Side-chain variation at the interface of a minibinder with azurin

The target is azurin, a bacterial copper protein, with the sequence: MNKVKLGLFSVLLLLGAAKTAMADDCQLTIDANDAMAFSANQMSAPASCKEVTVTLNHTGRLPANTMGHNWVLTTAGDFKDVATAGMSAGLDNHYVPQGDARVLAATKIIGGGETDSITFSTEALTAGEEYTFFCSFPGHWAIMKGSFKLM

The starting design is a minibinder of 94 residues: QDGPIEEKGIPGLILVHRAGPYIAVVLEKTPEKAEEIVRESRRRAREAGLARYASVKSGPSADDPNRADIAVMVSVEHWERVKAIIRDVAQRLA

This is the structural model for those sequences.
């Protein structure tokens, strides 16, 4: 009886710790700045995440209409077409084509000192596949891009 | 008025697009040529007093590690002068 109680208690503690670590790993942070750069070009979350939250921080000082940044997720194959469509969508639509199924996740366009987050389901993503994240502000997507994976 | 702008005679040009007070330009080159175009374009823009009105940067293409994209952001007021620099530099280094 004591070994069963101790074993169950230990298993619960290990599961609790694992759940906490897994939840923290599903929440990602990335910075973007006035130099038109992300702080990372590779991002990953565990394949066990049912949802991922990405928080974008704009660490610069310039306003959204001149040095605005967002975080947009697509497949690698859709990246350029979505970025191009986003330029035509305009700032009021955060440079993201509205109602476009190719957009897997998008934050708002933010300016210096601002923060925005997006939580998206991983149901449509394939573990091990490389997805592209980018800033869709016109011109920024040419250099502000990287890879996202579920691993 | 925001939207695409048709331009010709710029080697490697992918697009020109007006976005509010700015025009965005993307070119695609090899990484080595992109570095040369960025460096020379920045130098000429600085000498012409245009550096504060135009940003020129490059980075690797997401689709192809042997390609690089060049991003130019320029104020609408200075577009014609910066365009002339970019076109000349891209033609000379083509």
């Amino acid at each position: 009886m004591n070994k069963v109680k101790l074993g169950l208690f230990s298993v619960l503690l290990l599961l609790g710790a694992a759940k906490t670590a897994m939840a923290d790993d599903c929440q990602l942070t990335i910075d973007a700045n006035d130099a038109m750069a992300f702080s990372a070009n590779q991002m990953s979350a565990p394949a066990s995440c049912k949802e991922v939250t990405v928080t974008l921080n704009h660490t610069g000082r310039l306003p959204a209409n001149t040095m605005g940044h967002n975080w947009v997720l697509t497949t690698a194959g859709d990246f350029k077409d979505v970025a191009t469509a986003g330029m035509s969508a305009g700032l009021d639509n955060h440079y993201v084509p509205q109602g476009d199924a190719r957009v897997l996740a998008a934050t708002k366009i933010i300016g210096g000192g601002e923060t925005d987050s997006i939580t998206f389901s991983t149901e449509a993503l394939t573990a091990g596949e490389e997805y592209t994240f980018f800033c869709s502000f016109p011109g920024h997507w040419a250099i502000m891009k990287g890879s996202f994976k579920l691993m | 008025q925001d939207g695409p702008i048709e331009e010709k005679g710029i080697p490697g040009l992918i697009l020109v697009h007006r976005a509010g007070p700015y025009i965005a330009v993307v070119l695609e080159k090899t990484p080595e040529k992109a570095e040369e175009i960025v460096r020379e374009s920045r130098r000429r823009a600085r000498e012409a007093g245009l550096a504060r009105y135009a940003s020129v940067k490059s980075g690797p293409s997401a689709d192809d590690p042997n390609r690089a994209d060049i991003a130019v952001m320029v104020s609408v007021e200075h577009w014609e002068r910066v365009k002339a620099i970019i076109r000349d530099v891209a033609q000379r280094l083509a």

The site on azurin combines nonpolar loop residues, including Met36, Phe137 and Pro138, with the helical residues Met87, Trp141, Ala142 and Ile143. Target Lys80 and Lys145 add positive charge. The binder meets this surface with four β-strands and adjoining loops. All structures and outcomes described here are predictions from a structural model, unverified by experiment.

Each variant is made from, and compared with, the best design so far, initially the starting design. All mutations are in the binder.

Ala19→Glu appears detrimental to predicted binding. The alanine, on the first strand, rests against target Pro138, whereas the glutamate variant cannot be placed reliably on azurin. A longer, charged side chain probably suits this nonpolar ring poorly, and alanine is retained.

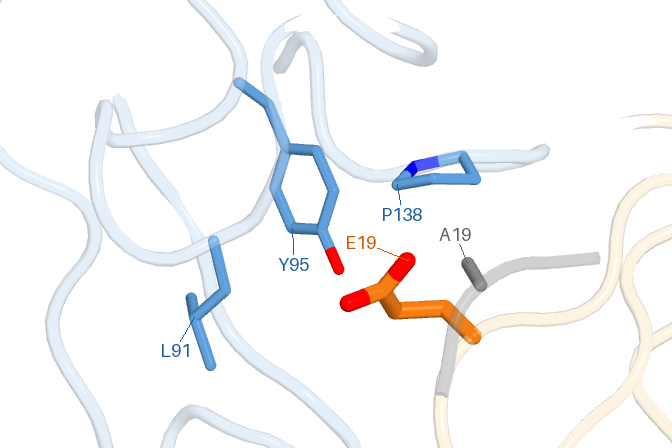
Ala19→Glu near target Leu91, Tyr95 and Pro138, with the old side chain in gray, the new one in orange and target residues in blue. Each close-up shows one of several predicted models, with close polar atoms joined by dashes; a bond that most other predictions lack is treated as absent in the text.

For Lys57→Trp, the prediction is, in short, worse binding. This third-strand lysine hydrogen-bonds to the backbone of target Ala35 and lies against target Met36 and Ile143. With tryptophan the arrangement of the complex is uncertain, but a rigid ring seems unlikely to reproduce lysine's pairing of a flexible hydrocarbon stem with a polar tip. Lysine stays.

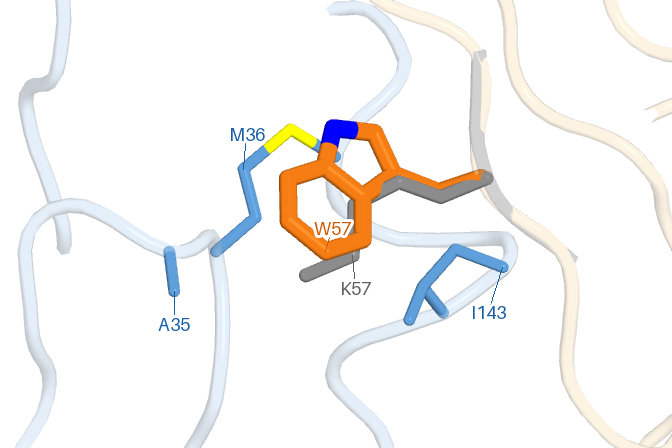
Lys57→Trp with target Ala35, Met36 and Ile143.

I would call Ser61→Trp a predicted setback for binding. The loop serine only grazes target Lys80 and Lys145, and the variant yields no dependable model of the complex. These contacts do not explain the loss, although the loop may lack room for an indole ring. The mutation is dropped.

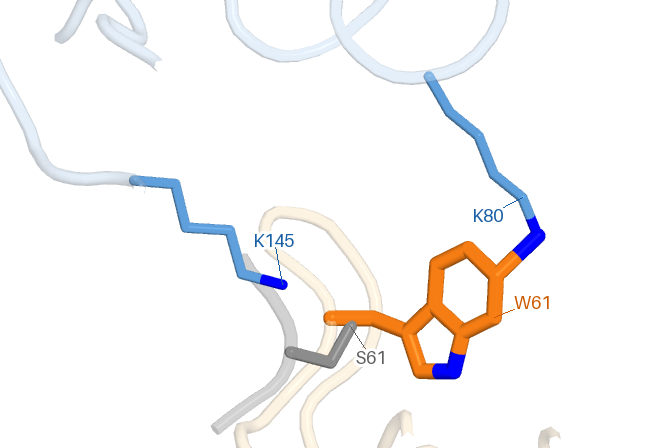
Ser61→Trp with target Lys80 and Lys145.

The binder with Val26→Tyr is predicted to be weaker than the best design so far. On the second strand, valine fits against target Trp141 and Ala142. No trustworthy binding geometry emerges with tyrosine, so crowding by the larger ring is only an inference. Valine is kept.

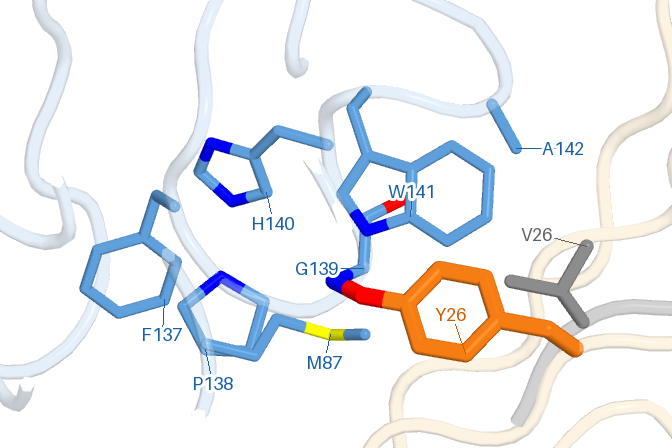
Val26→Tyr with target residues including Met87, Trp141 and Ala142.

For Val26→Trp together with Asp63→Trp, the computed verdict is a loss of binding. Besides replacing the same valine, this variant removes a loop aspartate that forms a salt bridge with target Lys80, and its position on azurin is unresolved. Excess bulk at position 26 would agree with the tyrosine result, but the missing charge could also be responsible. Neither mutation is carried forward.

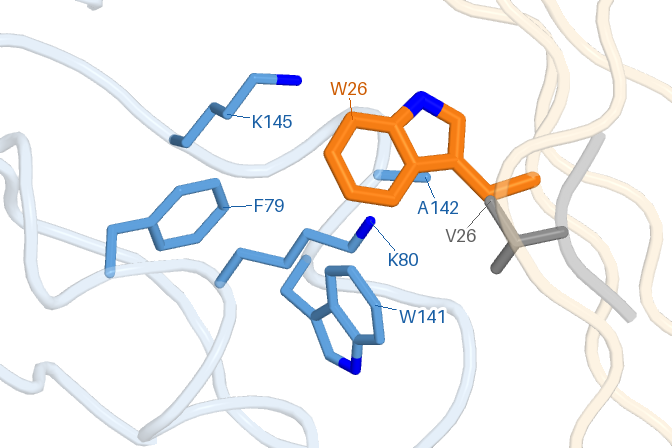
Val26→Trp with target Phe79, Lys80, Trp141, Ala142 and Lys145.

Under His17→Trp, predicted affinity for the target rises sharply. The first-strand histidine touches only target Met87, while tryptophan keeps that contact and extends to target Ser88 and Pro138. Its broader, more hydrophobic ring probably covers surface that histidine leaves exposed, outweighing a lost contact between binder Val26 and target Trp141. This variant becomes the best design so far.

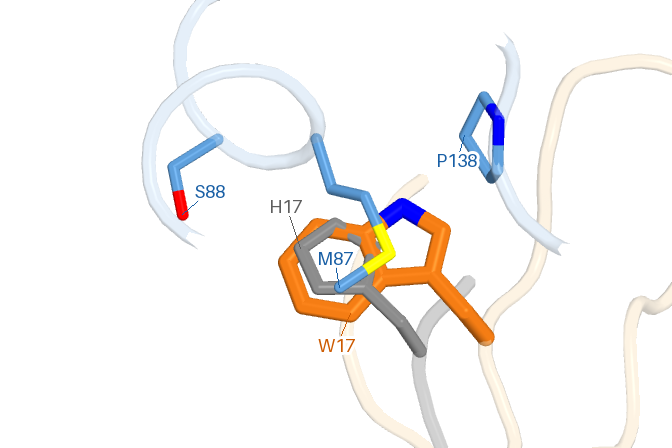
His17→Trp with target Met87, Ser88 and Pro138.

Asp69→Ile appears severely detrimental to modelled binding. Both side chains meet target Ala142 from the fourth strand, and the visible difference lies elsewhere, as binder Asp63 ceases to pack against target Lys80. So small a change hardly accounts for so large a loss. Aspartate, which may help maintain the local geometry, is retained.

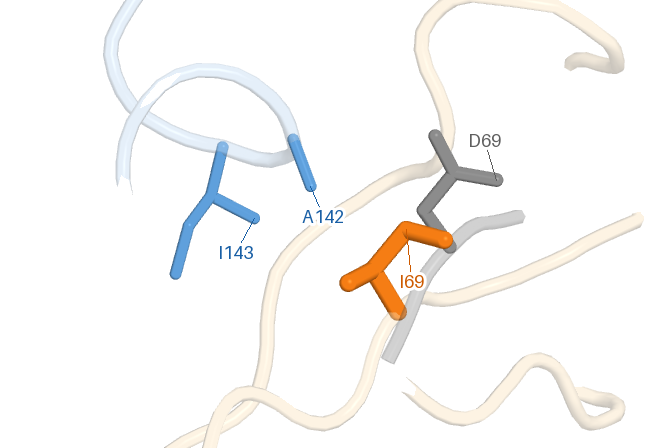
Asp69→Ile with target Ala142 and Ile143.

In brief, Ser55→Leu is expected to improve binding. The serine has no consistent partner on azurin, but leucine reaches from the third strand to target Ala35 and Met36. Both are nonpolar, so the gain plausibly comes from extending the hydrophobic interface. Leu55 joins Trp17 in the best design so far.

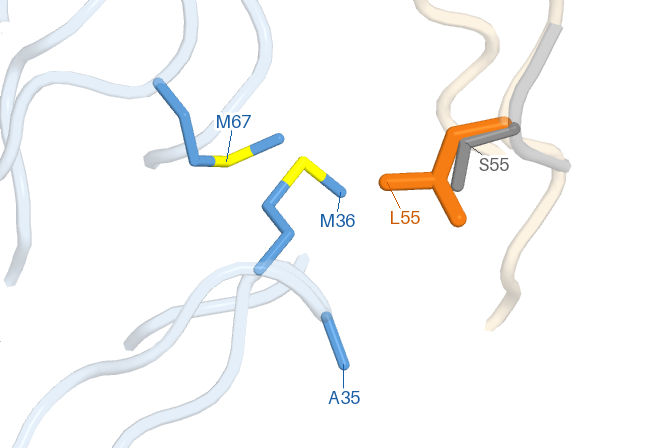
Ser55→Leu with target Ala35, Met36 and Met67.

I would call Gly59→Ala neutral for predicted binding. Glycine, also on the third strand, scarcely reaches target Ile143, and the added methyl group makes a firmer contact. The extra buried surface is perhaps too small to matter, and glycine remains.

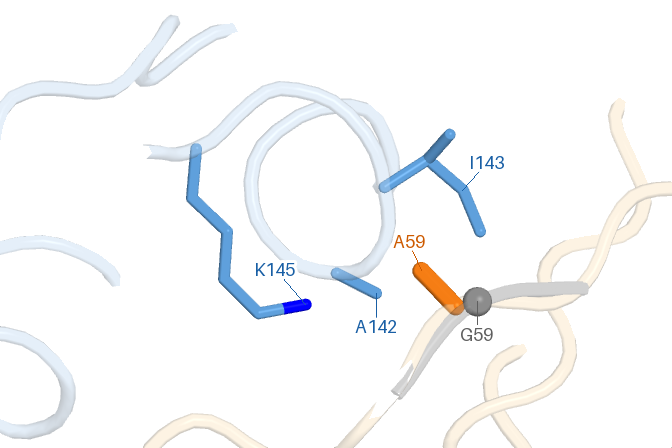
Gly59→Ala with target Ala142, Ile143 and Lys145.

The binder with Tyr22→Met and Lys29→Met is predicted to be stronger than the best design so far. Both positions lie on the second strand. Met22 rests on target Thr66, as tyrosine does, and position 29 has no lasting contact with azurin before or after. The contacts therefore leave the gain unexplained. A flexible methionine might fit the threonine better, or the binder's own fold might benefit, but neither mutation can be credited alone. Both are carried forward.

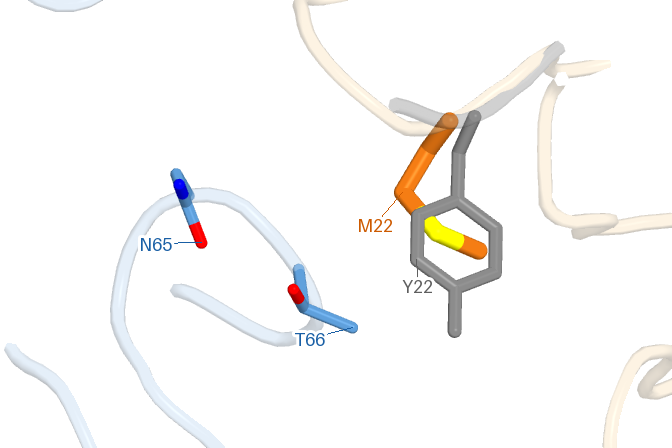
Tyr22→Met with target Asn65 and Thr66.

The computed verdict on Met73→Ile is essentially no change in binding. From the fourth strand, methionine contacts target Phe137 and His140, while isoleucine keeps His140 and exchanges Phe137 for target Met36 and Gly139. One set of packing contacts seems to compensate for the other, and methionine is left in place.

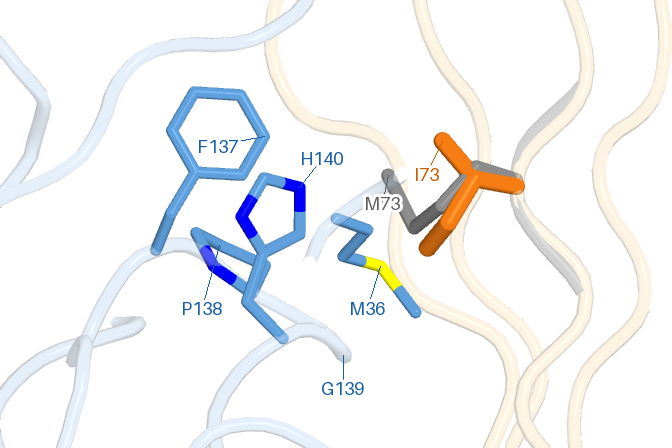
Met73→Ile with target Met36, Phe137, Pro138, Gly139 and His140.

Under Leu15→Phe, predicted affinity holds steady. Either first-strand side chain lies against target Met87 and Trp141, so the aromatic ring finds no new partner, and binder Asp69 loses touch with target Ala142. Leucine apparently supplies enough hydrophobic surface here and is kept.

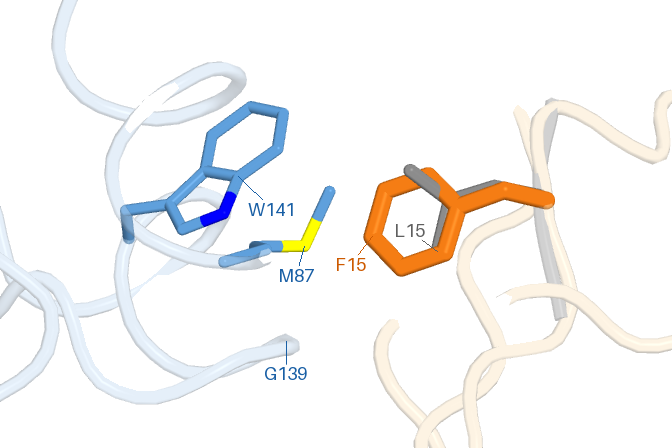
Leu15→Phe with target Met87, Gly139 and Trp141.

Ala24→Arg combined with Leu55→Tyr appears highly detrimental to predicted binding. The second-strand alanine sits against target Pro138, whereas arginine contacts target Gly139 and hydrogen-bonds to target His140 and the backbone of target Thr66. Tyrosine gives up leucine's packing against target Ala35 and Met36, merely brushing Ala35 and Ile143. Elsewhere, binder Leu15 separates from target Trp141, and binder Trp17 from target Met87 and Ser88, while salt bridges form from binder Glu28 to target Lys80 and from binder Asp69 to target Lys145. The larger side chains may shift the binder, with the new polar bonds failing to repay the lost packing. Their individual effects cannot be separated, and both are discarded.

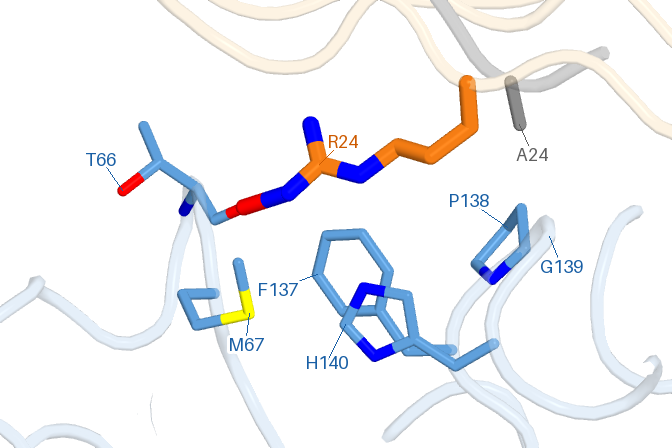
Ala24→Arg with target residues including Thr66, Pro138, Gly139 and His140.

Put briefly, Ile37→Phe is expected to leave binding about the same. The position lies in the binder's first helix, where neither residue engages azurin consistently, which probably explains the indifference. The contact between binder Asp69 and target Ala142 lapses without evident cost. Isoleucine stays.

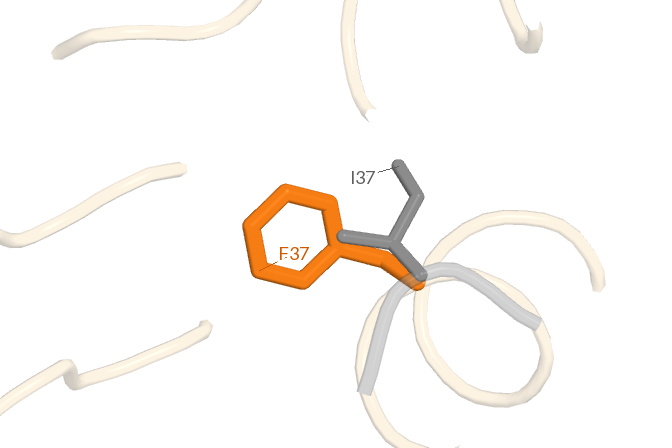
Ile37→Phe, with no target residue close enough to be drawn.

I would judge Pro21→Tyr neutral for modelled binding. The loop proline leans on target Asn65, which tyrosine only skims, and binder Ala19 loses its contact with target Phe137. These contacts may contribute little, and the mutation is not adopted.

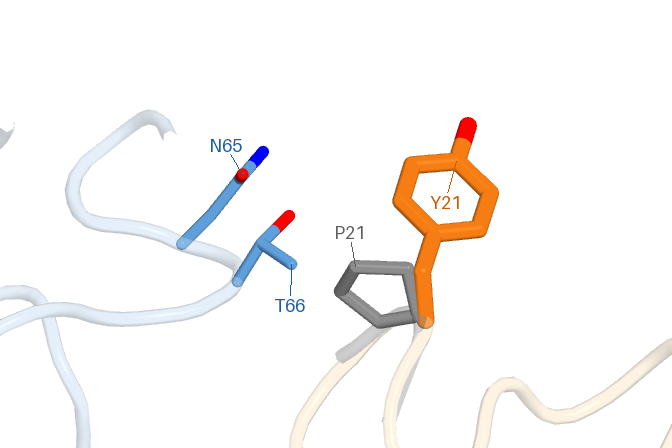
Pro21→Tyr with target Asn65 and Thr66.

The best design overall carries His17→Trp, Tyr22→Met, Lys29→Met and Ser55→Leu. It is predicted to bind far better than the starting design, and its interface is modelled with confidence.

Its sequence is: QDGPIEEKGIPGLILVWRAGPMIAVVLEMTPEKAEEIVRESRRRAREAGLARYALVKSGPSADDPNRADIAVMVSVEHWERVKAIIRDVAQRLA

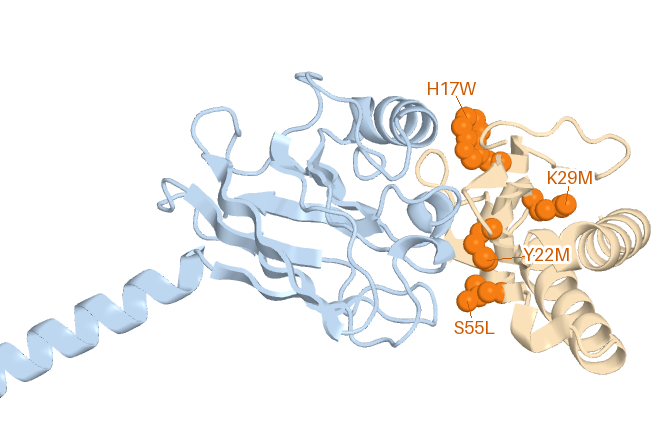
The whole final complex, with azurin in pale blue, the binder in pale orange and the side chains that differ from the start as orange spheres.

Taken together, the predictions favor a largely hydrophobic binding face with side chains sized to their positions. Tryptophan at binder position 17 spans target Met87, Ser88 and Pro138, and leucine at 55 covers target Ala35 and Met36. Methionines at 22 and 29 are favored as a pair. There is latitude at 15, where leucine or phenylalanine serves, and at 73, where methionine or isoleucine does. Compact residues appear to suit position 19 beside target Pro138 and position 26 beside target Trp141 and Ala142, and possibly position 24, which is changed only in combination.

The favored design also keeps polar residues: binder Lys57 bonds to the backbone of target Ala35 and Met36, binder Asp63 pairs with target Lys80, and aspartate is strongly preferred to isoleucine at 69. The predictions argue against glutamate at 19, against large aromatic rings at 26, 57 and 61, and against gaining polar bonds at the expense of packing around target Met87 and Trp141.